Biochemist: A glutamate sits on a loop, with another glutamate beside it and an aspartate close by. What protein is this, and what is meant to bind it?

Structural biologist: The target is a SnoaL-like domain-containing protein from Actinomadura, and the binder is an antibody Fv. All the structures and verdicts here come from computed predictions, not measurements.

Biochemist: The target sequence is MADTTTDTAQSPRAVVERVLQCMVDIDMAGFGELWAEDGVLDVPFSSEGQPRRLEGKKAISDYLIEGQRLTPLKLESIEEVDIYETSDPEVIVAEFYGLGSVNTTGGKYRTRYLGLVRVRNGEIVLYRHYSEPVEWLIAASAK

The starting design is VH: EVKLQESGGGLVQPGGSLKLSCATSGFTSRVYYDYWVRQTPEKRLEWVAYISESGGLTYYPDTVKGRFTISRDNAKNTLYLQMSRLKSEDTAMYYCARFDLLEKRAYWGQGTTVTVSS VL: DIVLTQSPSSLSASLGDTITITCHASQNINNKLSWYQQKPGNIPKLLIYKASNLQTGVPSRFSGSGSGTGFTLTISSLQPEDIATYYCQQHNSRPRTFGGGTKLEIK

Computed backbone of the complex, before any changes:
């Protein structure tokens, strides 16, 4: 029983797959629990007025939960999931479509998400999120 | 092990209605979508309904839109296809199916036969 | 709706032959094309996903290629168990659509 003196950590790919399950279930509390205490959420192309970077599990978890409560984007499905293992065994890249409705316009959206995720000891230490800004998706759904 | 099992097929008159059920079991992933596909006596395959895992998104081709309704009851692990205003061209073997987005794998049931004849 | 046109509609070949089946999409579907095999009396079975990715357990004599609007399924070294109807299916756009099928017989 190798490594039995400590818990066996989930692989980086397995952690990313759990993230996708949390998204499908709209389980932001569960998603928040996947983060390391000193984890980082990074959003390089965030909307104006939104944080570009959050540090710490509590801050990230609170942001995910409150963000889901306030978002006009209601996720209803994901499709076309691609998960890439990289030459760095800690780093996974995941792409997928999010599909759903926009509460403020009544329309539909379909957008591609990309996440660069570093996982260490079964926990997310970095999640770099790339997406279209929310206001673009809202505007497009009105047409 | 993943299983899908259709039921509820049978003989029905034109203009009639029928509700198909699909029992699902044995899956561990929640990252998938479900659909119904029919195969006509001429062996053509035709996608007839789509539903997201949550049930929040559905889609139908024009050939059945307004006549067929897909739904799900996740507490019972069951999919449904409500068919109304049935026509002779709806005669087919109806399969329920699941595409697992993580495994990139399609699972199909064995099908249930619907015959629409006068 | 995206129309998929398969050629040929039927094909007769000898054991050991290499055969090709084509599928043409009415518009660009990138690489979002799958191939299904349906043996007589059985349900359809997914062979290839995203144009060229073989499913687990599918023999390497099956291969897929193409992108955009033109796609090919190649079966080399035909075996008796390859008797089936083969369907392409696009998963780029809703509704998902199927080709009309290619019936393969072994002479």
């Amino acid at each position: 029983m190798a490594d039995t003196t400590t818990d066996t950590a989930q692989s980086p790919r397995a952690v990313v797959e759990r993230v996708l399950q949390c998204m499908v279930d709209i389980d932001m509390a569960g998603f928040g629990e996947l983060w390391a205490e000193d984890g980082v959420l990074d959003v390089p192309f965030s909307s104006e007025g939104q944080p570009r970077r959050l540090e710490g599990k509590k801050a990230i978890s609170d942001y995910l939960i409150e963000g889901q409560r306030l978002t006009p984007l209601k996720l209803e499905s994901i499709e076309e999931v691609d998960i890439y293992e990289t030459s760095d065994p800690e780093v996974i890249v995941a792409e997928f479509y999010g599909l759903g409705s926009v509460n403020t316009t009544g329309g539909k959206y379909r957008t591609r998400y990309l996440g660069l995720v570093r996982v260490r000891n079964g926990e997310i230490v970095l999640y770099r999120h790339y997406s279209e800004p929310v206001e673009w998706l809202i505007a497009a759904s009105a047409k | 092990e993943v299983k899908l099992q259709e039921s509820g097929g049978g003989l029905v008159q034109p203009g009639g209605s029928l509700k198909l059920s699909c029992a699902t079991s044995g899956f561990t992933s929640r990252v998938y979508y479900d659909y119904w596909v029919r195969q006509t006596p001429e062996k053509r395959l035709e996608w007839v309904a789509y539903i997201s895992e949550s049930g929040g998104l559905t889609y139908y081709p024009d050939t059945v839109k307004g006549r067929f309704t897909i739904s799900r009851d996740n507490a019972k692990n069951t999919l449904y296809l409500q068919m109304s205003r049935l026509k002779s061209e709806d005669t087919a073997m109806y399969y329920c199916a699941r595409f697992d987005l993580l495994e990139k794998r399609a699972y199909w049931g064995q099908g249930t036969t619907v015959t629409v004849s006068s | 709706d995206i129309v998929l046109t398969q050629s040929p509609s039927s094909l007769s070949a000898s054991l050991g032959d290499t055969i090709t089946i084509t599928c043409h999409a009415s518009q660009n579907i990138n690489n979002k094309l799958s191939w299904y095999q349906q043996k007589p009396g059985n349900i359809p079975k997914l062979l290839i996903y995203k144009a060229s990715n073989l499913q687990t357990g599918v023999p390497s004599r099956f291969s897929g290629s193409g992108s955009g609007t033109g796609f090919t399924l190649t079966i080399s070294s035909l075996q008796p168990e390859d008797i089936a109807t083969y369907y392409c299916q696009q998963h780029n756009s809703r509704p998902r659509t199927f080709g009309g099928g290619t019936k393969l017989e072994i002479k």

Numbering is sequential along each chain. Binder residues carry HC or LC, for heavy or light chain, and unmarked residues are the target's. Would the first trial, HC E53Q + HC G56D + HC L101R, make the binder better?

Structural biologist: HC E53 rests on V24 near the like-charged D25, HC G56 grazes E76, and HC L101 lies against I78, E79 and V81. The variant looks worse, so the start remains the incumbent, our best so far. No reliable pose emerges, but charge may be unwelcome against the hydrophobic I78 and V81.

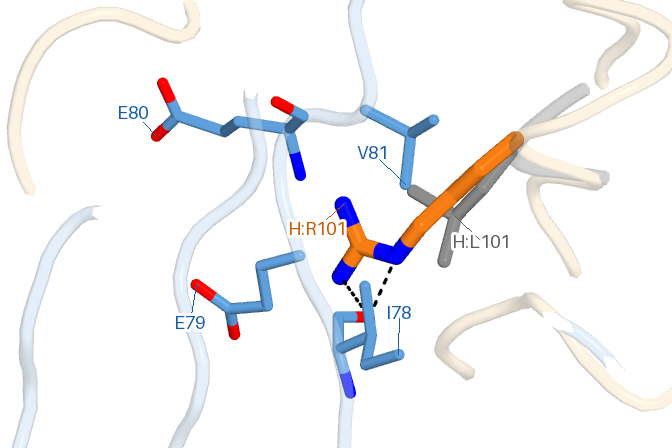
HC L101R is shown with the old side chain gray, the new one orange, and target residues I78, E79, E80 and V81 blue. Dashes in these pictures mark polar contacts in a single prediction; a bond that most other predictions lack is treated as absent in the text.

Biochemist: What happens to binding with HC S52Y + HC L102M?

Structural biologist: HC S52 hydrogen-bonds to the E76 backbone and touches S77, while HC L102 leans on E17. Binding probably deteriorates. The new contacts are uncertain, though tyrosine may be too large for the serine's place.

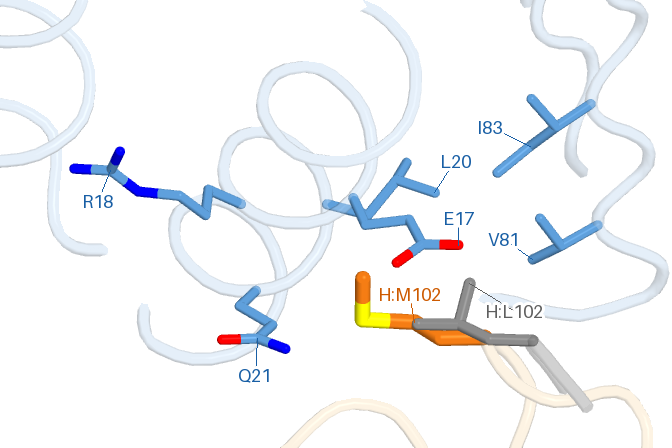
HC L102M is laid onto the earlier pose, near E17, L20, V81 and I83.

Biochemist: Tell me what HC S54N + LC K32R does to affinity.

Structural biologist: HC S54 hydrogen-bonds to the E76 backbone, and LC K32 touches the loop glutamate, E80. The pair raises predicted affinity and becomes the incumbent. LC R32 adds a salt bridge to E80, while HC N54 merely brushes V24, L75 and E76. Elsewhere, LC Y49 gains a hydrogen bond to E80 and HC L57 meets S77. Arginine's broad charged group plausibly suits the carboxylate, but neither swap is tested alone.

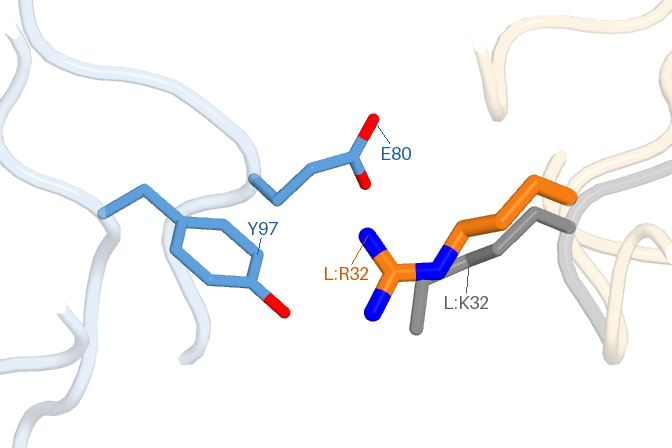
LC K32R appears beside E80 and Y97.

Biochemist: Would HC S52P + LC R96Y improve on that?

Structural biologist: HC S52 still holds the E76 backbone, and LC R96 forms a salt bridge with E79. Probably not; binding looks unchanged, and the incumbent stays. Proline keeps the S77 contact without the hydrogen bond, and tyrosine hydrogen-bonds to E79. HC L57 leaves S77, but HC N54 gains bonds to the V24 and E76 backbones, which may offset the losses.

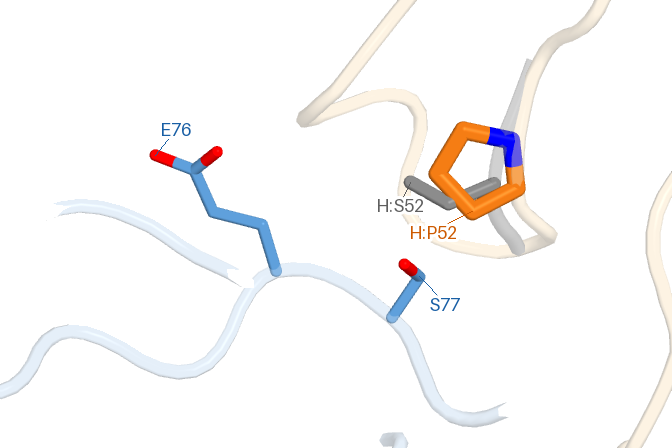
HC S52P is drawn with E76 and S77.

Biochemist: How does binding respond to HC S29A + HC L102R + LC Y49N?

Structural biologist: HC S29 skims Q21, HC L102 contacts E17, and the framework residue LC Y49 hydrogen-bonds to E80. Binding probably deteriorates sharply, and there is no dependable pose to explain why. Arginine near E17 sounds attractive, yet it does not rescue this combination.

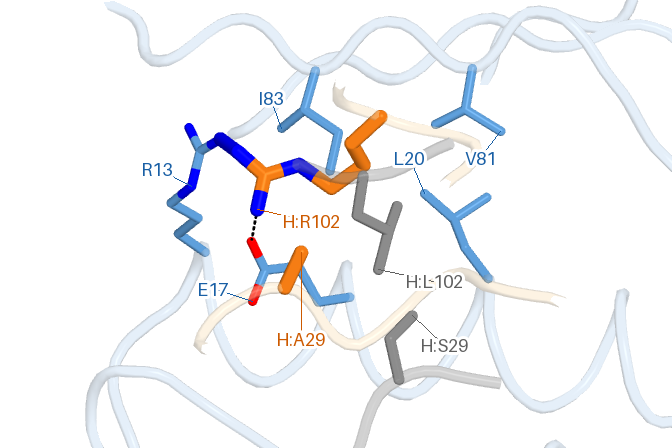
HC L102R + HC S29A is shown with R13, E17, L20, V81 and I83.

Biochemist: Tell me the effect of HC R30S + HC G56A + HC L102M on affinity.

Structural biologist: HC R30, salt-bridged to D25 at the start, now only brushes Q21, V24 and D25. HC G56 grazes E76, and HC L102 sits against E17. Predicted affinity falls steeply, and the binder cannot be placed with confidence. HC L102M has now lost in two combinations, hinting that flexible methionine substitutes poorly for branched leucine.

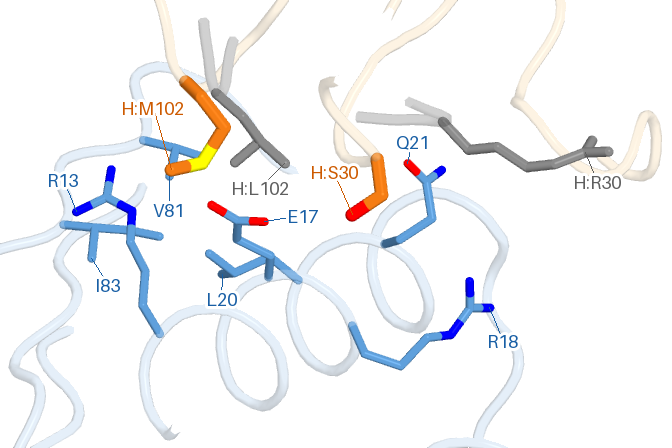
HC L102M + HC R30S appears with E17, L20, Q21, V81 and I83.

Biochemist: Would HC S29T + HC S52F + HC L102Y help?

Structural biologist: The old residues meet Q21 lightly, E76 and S77, and E17, respectively. Probably not; it looks far worse. Without a trustworthy pose, I can only suspect that the aromatic rings crowd the interface.

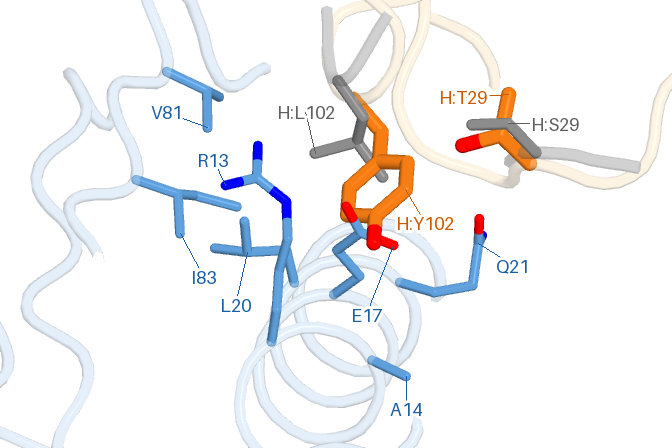
HC L102Y + HC S29T is overlaid on the earlier pose, with E17, Q21, V81 and I83.

Biochemist: What happens when the binder carries HC L102Y + LC Y49N?

Structural biologist: That replaces the leucine on E17 and the tyrosine bonded to E80. Binding probably weakens greatly. The geometry is unresolved, but the new ring may be too bulky, or asparagine too short to reach E80.

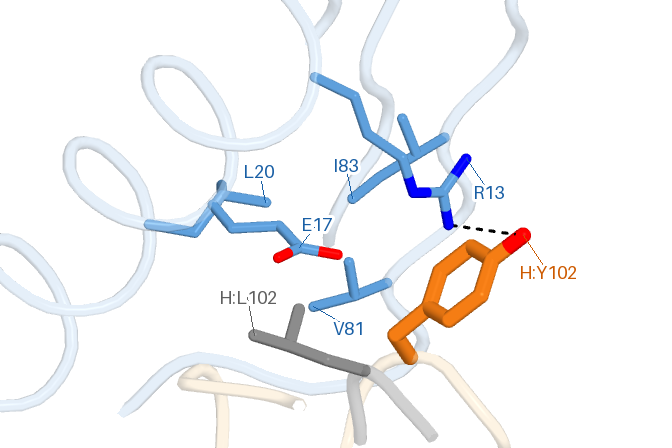
HC L102Y is drawn among R13, E17, L20, V81 and I83.

Biochemist: Tell me what HC R30Y + HC S52F does to affinity.

Structural biologist: HC R30 lies loosely by Q21, V24 and D25, and HC S52 sits against E76 and S77. Expected affinity drops a long way, with no clear pose. Losing the serine's hydrogen bond seems an insufficient explanation, since the proline variant holds level. Bulk is a likelier problem, although HC R30Y could also contribute.

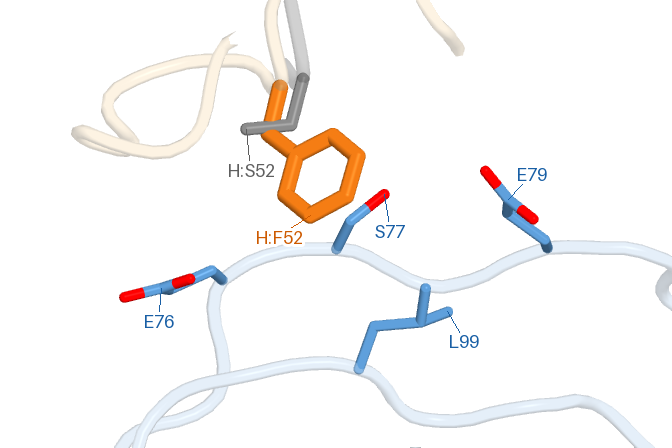
HC S52F is placed on the earlier pose, beside E76, S77, E79 and L99.

Biochemist: Would HC V31Y + HC K104L make a better binder?

Structural biologist: HC V31 nestles against L20, Q21 and I78. HC K104 hydrogen-bonds to the V81 backbone and pairs with D82. Probably not; it looks much worse. No convincing pose emerges, but leucine can make neither of the lysine's polar interactions, and tyrosine may overfill the valine's space.

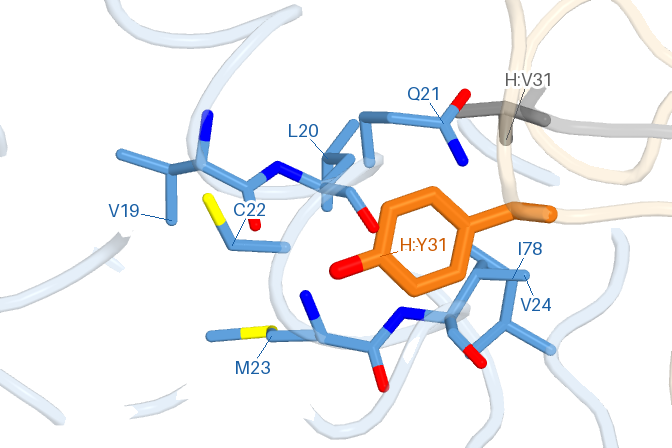
HC V31Y is superimposed on the earlier pose, near L20, Q21, V24 and I78.

Biochemist: What becomes of binding with HC N54T + HC L101E + HC L102Y?

Structural biologist: HC N54 skims V24, L75 and E76, HC L101 covers I78, E79 and V81, and HC L102 touches E17. Binding probably deteriorates severely. The new contacts are unknown, though a glutamate facing this acidic stretch could well be repelled.

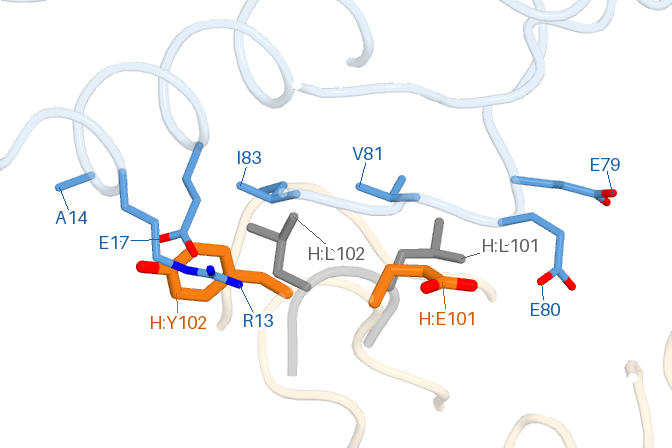
HC L101E + HC L102Y is laid onto the earlier pose, with E17, E79, E80 and V81.

Biochemist: Tell me how HC S29N + HC E53Q affects affinity.

Structural biologist: HC S29 grazes Q21, and HC E53 rests on V24 close to D25. The swaps raise predicted affinity, giving a new incumbent. HC Q53 keeps the V24 contact without the negative charge, while HC N29 makes no lasting contact. Some packing is lost: HC L57 on L99, HC L101 on E79, and LC R32 on E80. Relief of repulsion from D25 is the likeliest reason, though it is not isolated. If so, the accompanying swaps outweigh that benefit in the first trial.

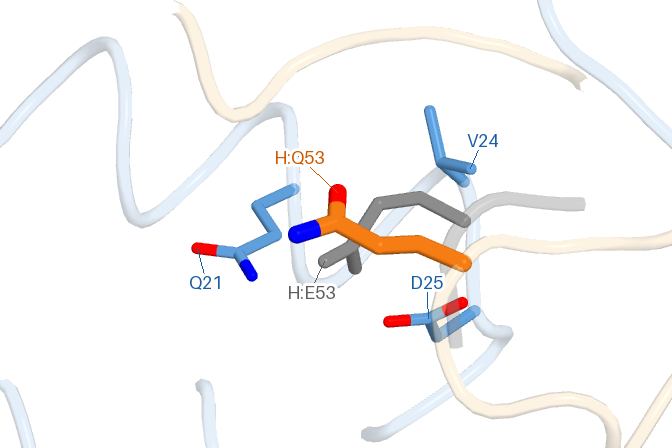
HC E53Q is shown near Q21, V24 and D25, with the old binder laid onto the new pose.

Biochemist: Would LC N53S + LC H91F + LC R94Y be an improvement?

Structural biologist: LC H91 just reaches E80. Neither LC N53 nor LC R94 holds the target steadily, although the latter pairs with E79 in the starting design. Probably, yes, and this becomes the incumbent. LC F91 presses against E80, LC Y94 brushes E79, and LC S53 has no stable contact. LC K50 also gains a salt bridge to E80. A snugger fit around that glutamate may explain the combined gain.

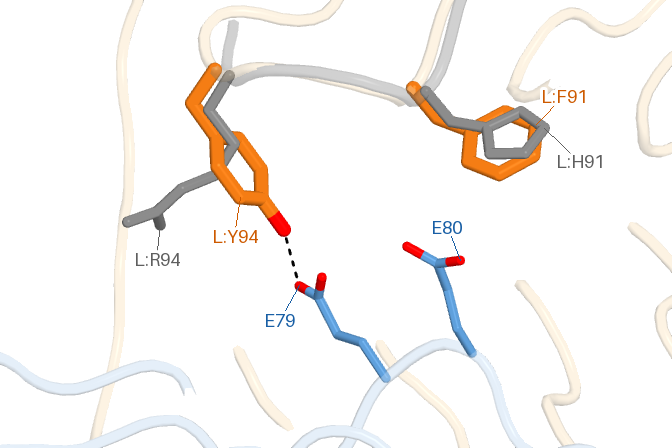
LC R94Y + LC H91F appears by E79 and E80, with the old binder overlaid on the new pose.

Biochemist: What happens to binding with LC K50G + LC Y94L?

Structural biologist: LC K50 has that bridge to E80, and LC Y94 lightly touches E79. Binding probably stays level, so the incumbent stands. Glycine gives up the bridge, but LC L94 contacts E76 and makes a backbone hydrogen bond to K108. E79 gains a hydrogen bond from HC Y33 and packing from LC F91. These additions may compensate.

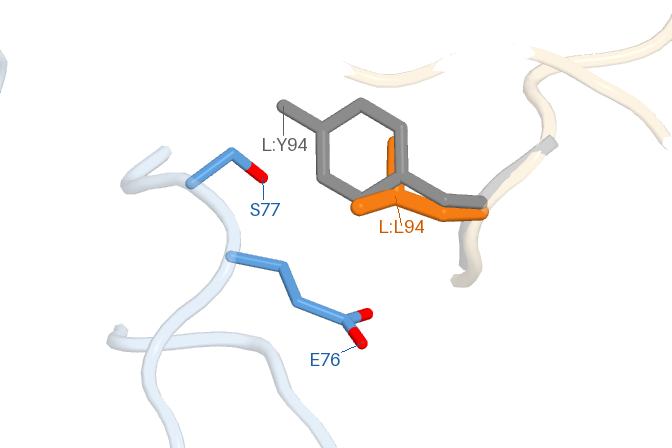
LC Y94L is drawn near E76 and S77, with the old binder placed on the new pose.

Biochemist: Which design is best overall?

Structural biologist: The one carrying HC S29N + HC E53Q + HC S54N + LC K32R + LC N53S + LC H91F + LC R94Y. It is predicted to bind far better than the start, with a confidently modelled interface.

Its sequence is VH: EVKLQESGGGLVQPGGSLKLSCATSGFTNRVYYDYWVRQTPEKRLEWVAYISQNGGLTYYPDTVKGRFTISRDNAKNTLYLQMSRLKSEDTAMYYCARFDLLEKRAYWGQGTTVTVSS VL: DIVLTQSPSSLSASLGDTITITCHASQNINNRLSWYQQKPGNIPKLLIYKASSLQTGVPSRFSGSGSGTGFTLTISSLQPEDIATYYCQQFNSYPRTFGGGTKLEIK

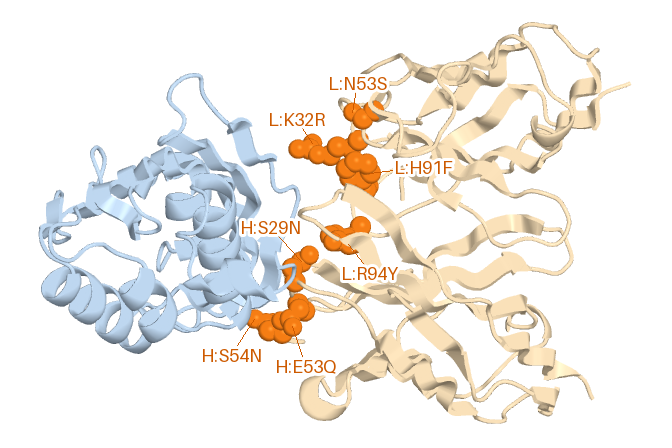
The whole final complex shows the target in pale blue, the binder in pale orange, and side chains changed from the start as orange spheres.

Biochemist: So what does this target want from a binder?

Structural biologist: The predictions favor positive side chains along its acidic stretch: LC R96 at E79, LC R32 and LC K50 at E80, and HC K104 at D82, with aromatic LC F91 against E80. The bridges from LC R96 and LC K50 each look replaceable when other contacts form.

They also favor moderately sized aliphatic residues, with HC V31 on L20, HC L101 on V81, and HC L102 on E17, V81 and I83, plus neutral HC Q53 on V24 and something small at HC 52. They argue against an acid near D25, charge at HC 101, aromatics at HC 31 or HC 52, and methionine, arginine or tyrosine at HC 102, though each warning rests on swaps made in combination.